# Fitting a helical minibinder to a Ruminococcus lipoprotein

The starting design is a 70-residue minibinder that lays two helices across the strands of a putative lipoprotein from Ruminococcus. Helix 1 presses aromatic side chains onto the sheet, while helix 2 adds nonpolar contacts and salt bridges. All structures and binding effects here are computed, and none has been checked by experiment.

Target: MRRRSAAVMSVITAVMMAGCGLRSLTPATQADFGKVLEDGGYGSLEDGYTTDSEDGSTAIVPTKNGWVAGFYVCADSEVAETEFYNECNAAELEDFEDGRNYTIAEKTIGESHFYYIVVDNTCLFMEGSTENEEEMKQFAKELGYDAQ

Starting binder: QPMTFADYFLIATKAGLKALEAELAQTEAAAAEDPGSEELQARVASLRSQIEVLRKVIAKRDERKRRRDQ

Modelled complex:
């Protein structure tokens, strides 16, 4: 009990310092997403459906190992968060980890693996089989979307 | 109705599947003309594996859509 006041301040500081409100990720562009696809040998934007306009962009690329990478740039973070939670709810992903400017839901359900993350006004949606989990994590790391 | 990201995702994935199925058919035909080619057999196996994963992704997405439509 004597540490409670100091422990409360330490816990609040540690939580803020440990990334539960302090970690930030840098939002990527559709061009960045395409470059990671090509450099990693996962595929290319031309393998999928893409749009790119001043108002936003969508890229959905079936990768060379059959899992699908989707990247959505929205008008603002409110739209991106709405799309993120809509996709998470539909996929029954309920366990979220938050940072300063991102939220991630990563989970294996049955034979499927999901890696969903919103960073500012962008979303990365990756899904496929459990065999693809390590490749999805590597892709996220290369894009700067690994929420370690 | 405006299309959602989920609508685009399913459309793009189904289009990707059709493209892979066409490539598989073409590769199988080439392998039939050169049955000793280990390269063509490996490509056929790779395409079948990719198609299997895509079909599972599509099946999950179709199930999600049916739940929403109930």
């Amino acid at each position: 009990m004597r540490r409670r006041s100091a422990a409360v301040m330490s816990v609040i500081t540690a939580v803020m310092m440990a990334g539960c409100g302090l970690r930030s990720l840098t939002p990527a562009t559709q061009a960045d997403f395409g470059k990671v696809l090509e450099d990693g040998g996962y595929g290319s934007l031309e393998d999928g459906y893409t749009t790119d306009s001043e108002d936003g962009s969508t890229a959905i690329v079936p990768t060379k190992n059959g899992w699908v990478a989707g990247f959505y740039v929205c008008a603002d973070s409110e739209v991106a968060e709405t799309e993120f939670y809509n996709e998470c709810n539909a996929a029954e992903l309920e366990d979220f980890e938050d940072g300063r400017n991102y939220t991630i839901a990563e989970k294996t359900i049955g034979e499927s693996h999901f890696y969903y993350i919103v960073v500012d006004n962008t979303c990365l949606f990756m899904e496929g089989s459990t065999e693809n989990e390590e490749e999805m994590k590597q892709f996220a790391k290369e894009l700067g979307y690994d929420a370690q | 109705q405006p299309m959602t990201f989920a609508d685009y995702f399913l459309i793009a994935t189904k289009a990707g599947l059709k493209a892979l199925e066409a490539e598989l058919a073409q590769t199988e035909a080439a392998a039939a003309e050169d049955p000793g080619s280990e390269e063509l057999q490996a490509r056929v196996a790779s395409l079948r594996s990719q198609i299997e994963v895509l079909r599972k992704v599509i099946a999950k997405r179709d199930e999600r859509k049916r739940r929403r439509d109930q």

Each variant is compared with the parent sequence, the best design so far. Residues belong to the binder unless identified as the target's.

## The sheet and its acidic flank

Q: We mutate F to Y at position 5, A to N at position 12 and Q to F at position 50. F5 lies against target I60, Y72 and F125, A12 against target I60, and Q50 hydrogen-bonds to the target's K64 backbone. True or false: predicted binding weakens.

A: True, and greatly. The variant has no reliable pose, so contacts cannot tell us why.

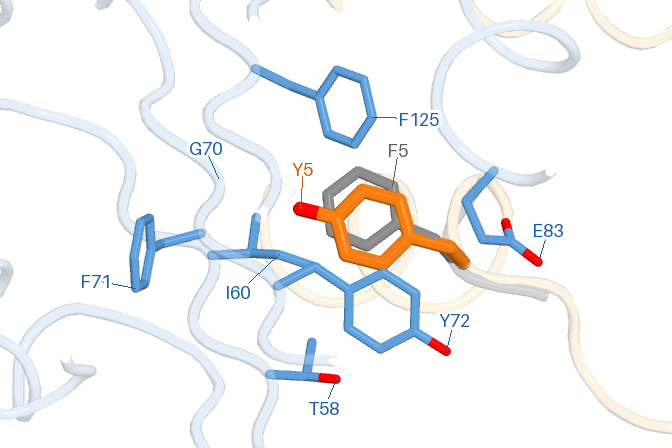
F to Y at position 5 is overlaid on the parent's pose, old side chain gray and new orange, with target residues including I60, Y72 and F125 blue. In every panel, a dashed line is a polar contact in that particular model; a bond that most other predictions lack is treated as absent in the text.

Q: Take Y to T at position 8, T to I at position 13 and R to K at position 61. Y8 touches target Y49, T13 touches target V68, and R61 forms salt bridges with target E87 and E127. Claim: this is a better predicted binder. Agree or disagree?

A: Disagree; it is predicted to be far worse. The binder shifts, T8 only grazes target Y72, I13 meets target I60, and K61 lacks the bridge to target E87. Lost aromatic packing may contribute.

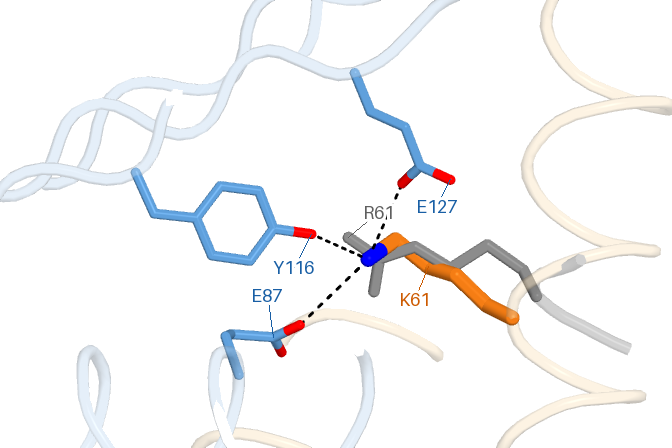
R to K at position 61 appears with target E87, Y116 and E127.

Q: V57, on helix 2, rests against target E127. With V to L at position 57, would the modelled binder hold on more firmly?

A: Yes, more firmly in the model, and this becomes the parent sequence. L57 reaches target F114 and G128, and the pose adjusts, bringing F9 onto target F125 and A15 onto target P62. The longer side chain probably finds a better nonpolar partner in the target's F114 ring.

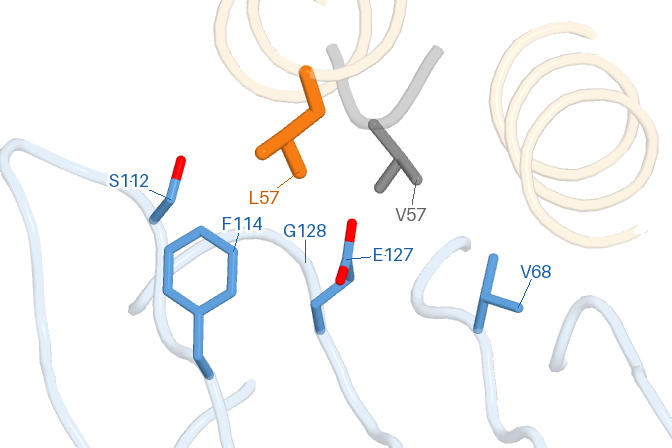
V to L at position 57 is shown among target F114, E127 and G128.

## Around the rim of the interface

Q: Q1 at the binder's tip and I11 and A25 on helix 1 make no lasting target contact. If we make Q to S at position 1, I to L at position 11 and A to E at position 25, do we lose predicted affinity?

A: No, predicted affinity is about the same, and the parent sequence stays. L11 reaches target Y49, but contacts lost elsewhere may offset that.

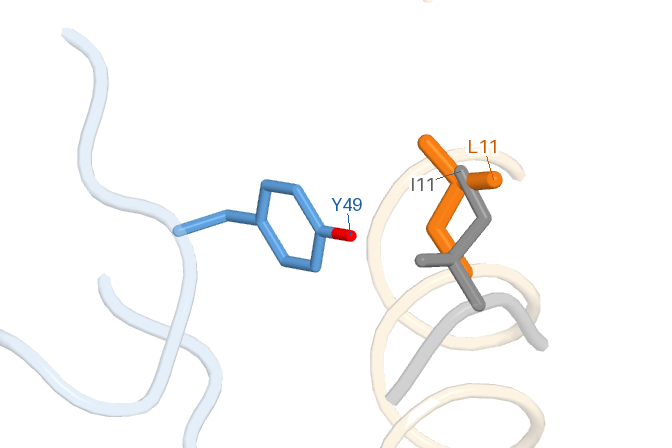
I to L at position 11 appears beside target Y49.

Q: Y8 touches target Y49 and I60, L20 touches target N65 and G66, and Q50 now hydrogen-bonds to target E131 and N132. Tell me if Y to R at position 8, L to R at position 20 and Q to E at position 50 compromise predicted binding.

A: Yes, predicted binding suffers. In a shifted pose, R8 hydrogen-bonds to target T58 and R20 to the target's backbone, while E50 moves toward target K64. Repulsion from target E131 may play a part.

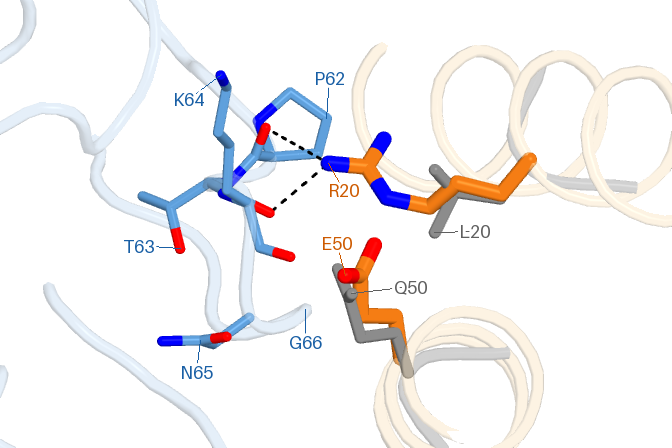
Q to E at position 50 and L to R at position 20 appear near target P62 through G66, with the old binder overlaid on the new pose.

Q: Consider A to E at position 25 alone, where alanine has no steady partner. True or false: the variant is predicted to bind less tightly.

A: False; predicted binding is roughly equal, and the mutation is set aside. E25 also stays clear of the target, which probably explains why.

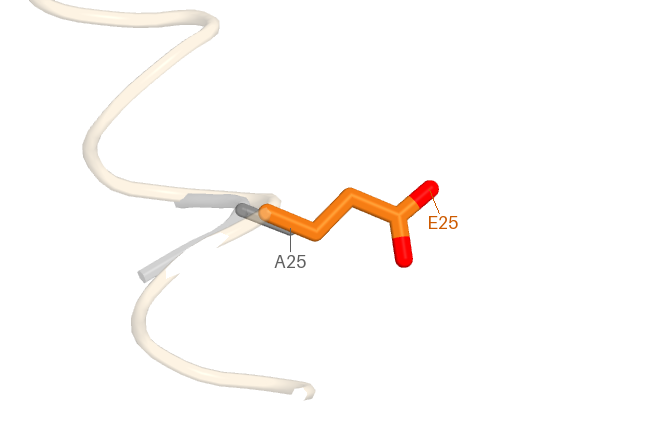
A to E at position 25 has no target residue near enough to draw.

Q: Try Y to M at position 8, S to R at position 46 and V to S at position 53. Y8 meets target Y49 and I60, S46 hydrogen-bonds to target E131, and V53 contacts target E111, S112 and S129. Claim: predicted binding improves. Agree or disagree?

A: Disagree; predicted binding is much worse. The pose moves, and although M8 still meets target Y49, R46 has no steady partner and S53 makes only glancing contact. Helix 2 may have lost useful support.

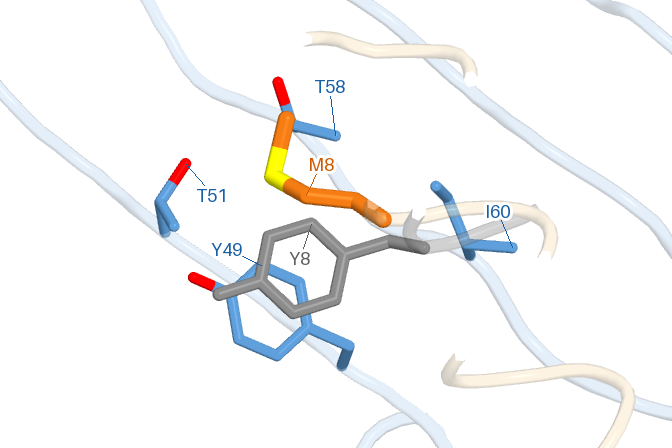
Y to M at position 8 is drawn with target Y49, T51, T58 and I60.

## Where the helices cross the strands

Q: Y8 contacts target Y49 and I60, A12 now sits against target P62 and V68, and R43 brushes target N65. Given Y to L at position 8, A to L at position 12 and R to S at position 43, would the modelled grip be firmer?

A: No, it is predicted to be far looser. Both leucines touch target Y49 and I60, and S43 has no lasting contact. The binder shifts, pulling F9 off target I60 and F125, perhaps because extra bulk at position 12 reseats the helix.

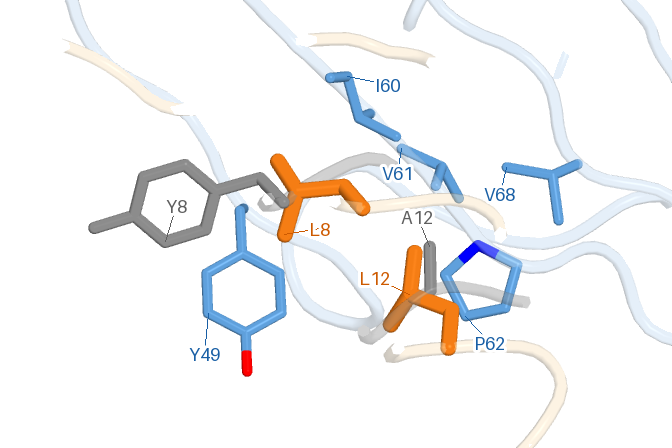
A to L at position 12 and Y to L at position 8 appear with target Y49, I60 and P62.

Q: In this parent sequence, R61 pairs with target E127. If we make only R to K at position 61, do we lose predicted affinity?

A: No, computed affinity is roughly kept, and the parent retains arginine. K61 makes the same salt bridge, suggesting that either positive side chain serves.

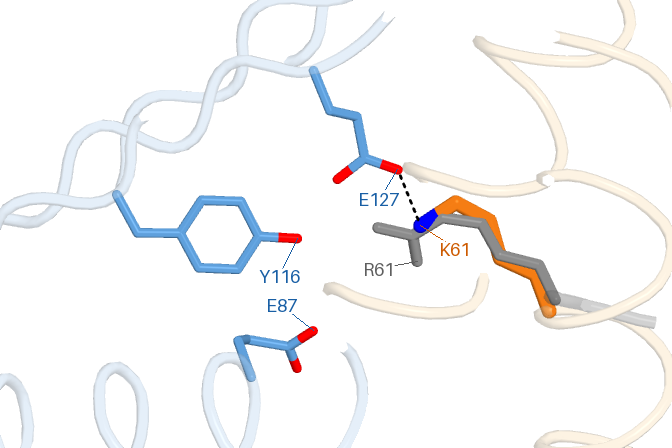
R to K at position 61 is shown beside target E87, Y116 and E127.

Q: F5 nestles against target I60, G70 and F125, L20 meets target N65 and G66, and R61 pairs with target E127. Tell me if F to Y at position 5, L to W at position 20 and R to M at position 61 compromise predicted binding.

A: Yes, predicted binding is severely compromised, with no dependable pose to explain it. Both variants carrying Y5 behave this way, hinting that its hydroxyl fits poorly, though neither isolates it.

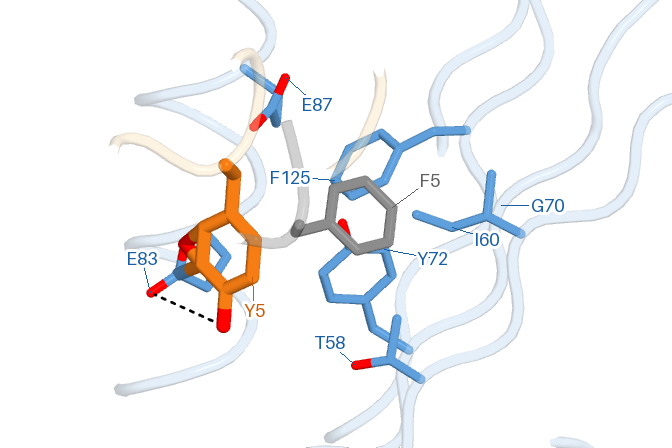
F to Y at position 5 appears among target I60, G70, Y72 and F125.

Q: We make F to Y at position 9, S to H at position 46 and V to K at position 53. F9 covers target I60, V68, F125 and E127, S46 hydrogen-bonds to target E131, and V53 adjoins target S112. True or false: predicted binding weakens.

A: True, by a large margin. The binder shifts, Y9 misses target I60 and F125, and H46 lacks the hydrogen bond. A new salt bridge from K53 to target E131 apparently cannot compensate.

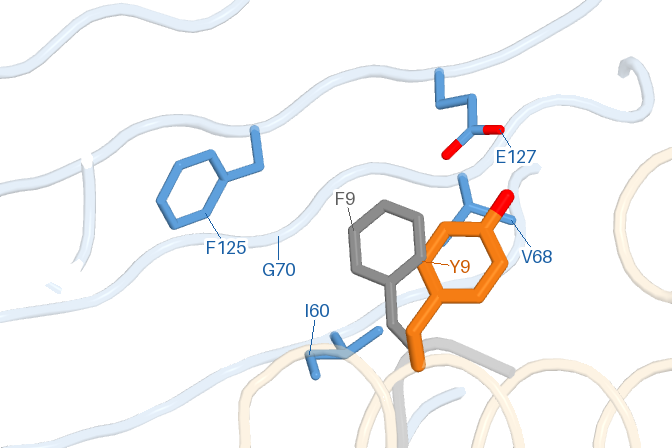
F to Y at position 9 is drawn with target I60, V68, F125 and E127.

Q: Take Y to L at position 8, F to N at position 9 and A to Y at position 12. Y8 and F9 share target I60, while A12 meets target P62 and V68. Claim: this is a better predicted binder. Agree or disagree?

A: Disagree; it is predicted to bind worse. L8 keeps the old partners, N9 hydrogen-bonds to target E127, and Y12 to the target's Y49 backbone. The pose moves, and these bonds may be poor substitutes for F9's nonpolar packing.

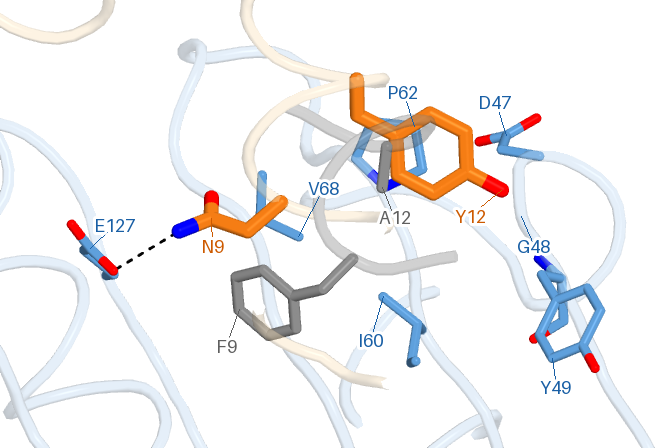
A to Y at position 12 and F to N at position 9 appear with target Y49, I60, V68 and E127.

Q: A12 touches target P62 and V68, and both L20 and L54 touch target G66. With A to V at position 12, L to I at position 20 and L to E at position 54, would the modelled binder hold more firmly?

A: No, far less firmly in the model. V12 keeps only target P62, while I20 and E54 disengage as the pose shifts. Added bulk at position 12 or charge at position 54 could be responsible.

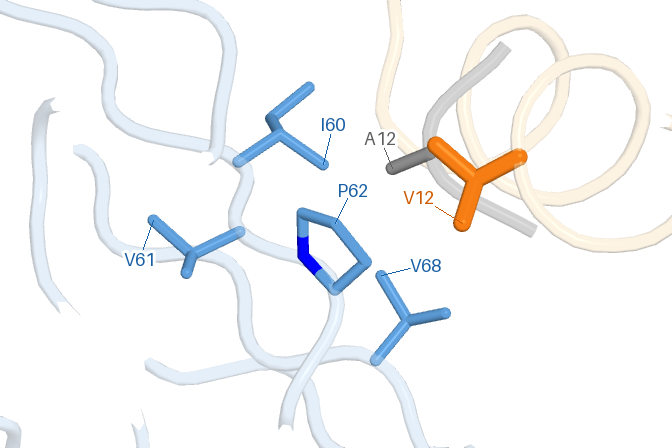
A to V at position 12 is shown near target I60, P62 and V68.

## The middle of helix 1

Q: G16 skims target P62 and G66, while I11 and A25 lack steady partners. If we make I to L at position 11, G to A at position 16 and A to E at position 25, do we lose predicted affinity?

A: No, predicted affinity rises, and all three mutations enter the parent sequence. L11 meets target Y49, and A16 settles against target P62 and G66. Alanine may fill a small gap and steady the helix. The earlier neutral variant containing L11 and E25 fits that idea, but A16 is never tested alone, so the gain belongs to the combination.

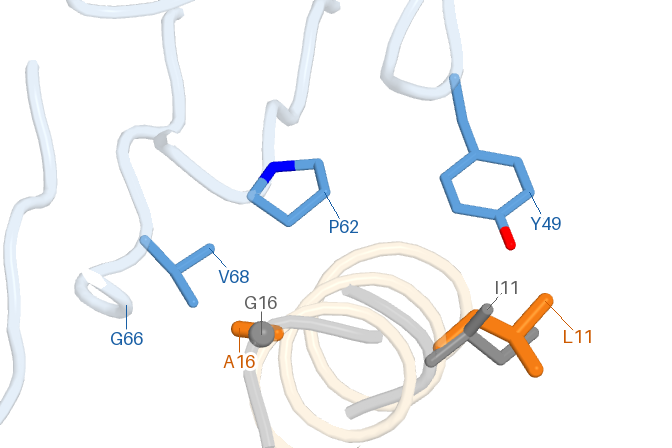
G to A at position 16 and I to L at position 11 appear with target Y49, P62 and G66.

Q: A12 now rests on target Y49 and I60. Tell me if A to S at position 12 compromises predicted binding.

A: Yes, predicted binding weakens. S12 only brushes target P62 and V68, and the binder shifts. A hydroxyl probably suits this close, nonpolar spot less well than a plain methyl group.

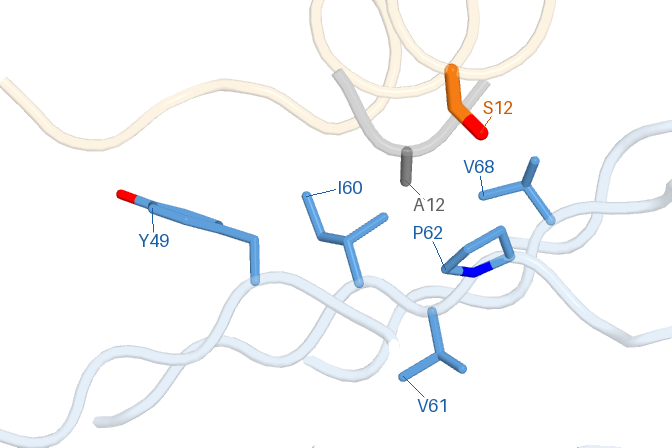
A to S at position 12 is drawn among target Y49, I60, P62 and V68.

Q: T13 leans on target V68. True or false: T to W at position 13 loosens predicted binding.

A: True, and the predicted loss is large. W13 keeps target V68 and adds target E127 and G128, while F5 leaves target G70. These contacts do not explain so steep a drop, though crowding by the large ring is possible.

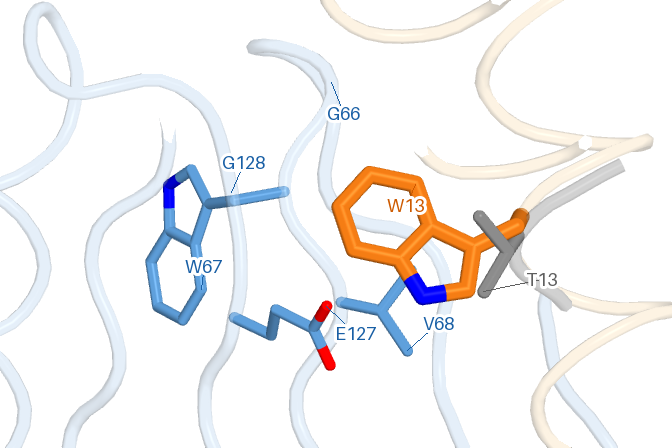
T to W at position 13 appears beside target V68, E127 and G128.

## What the target's surface asks for

The best design combines V to L at position 57, I to L at position 11, G to A at position 16 and A to E at position 25. It is predicted to bind far better than the start, with a confidently modelled interface.

Final binder: QPMTFADYFLLATKAALKALEAELEQTEAAAAEDPGSEELQARVASLRSQIEVLRKLIAKRDERKRRRDQ

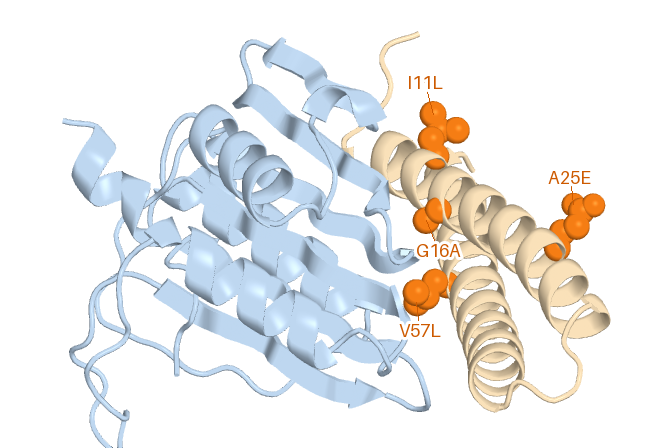
The final complex shows the target in pale blue and the binder in pale orange, with side chains that differ from the start as orange spheres.

On helix 1, the predictions favor phenylalanines at positions 5 and 9 over target I60 and F125, with Y8 and L11 against target Y49. They favor small side chains where the helix runs close: alanine at positions 12 and 16, and threonine at 13. On helix 2, they favor leucine at 57 against target F114, the only mutation that helps alone. The best design also keeps V53 against the sheet, polar S46 and Q50 by target E131, and a positive charge at 61 by target E127. Position 25 appears to matter little.

The predictions argue against polarity at position 12 and tryptophan at 13. Less directly, since these mutations come in groups, they disfavor enlarging A12, replacing the aromatics at 5, 8 and 9, or putting acids at 50 and 54. New hydrogen bonds and salt bridges do not rescue predicted binding when the nonpolar packing on the sheet is disturbed.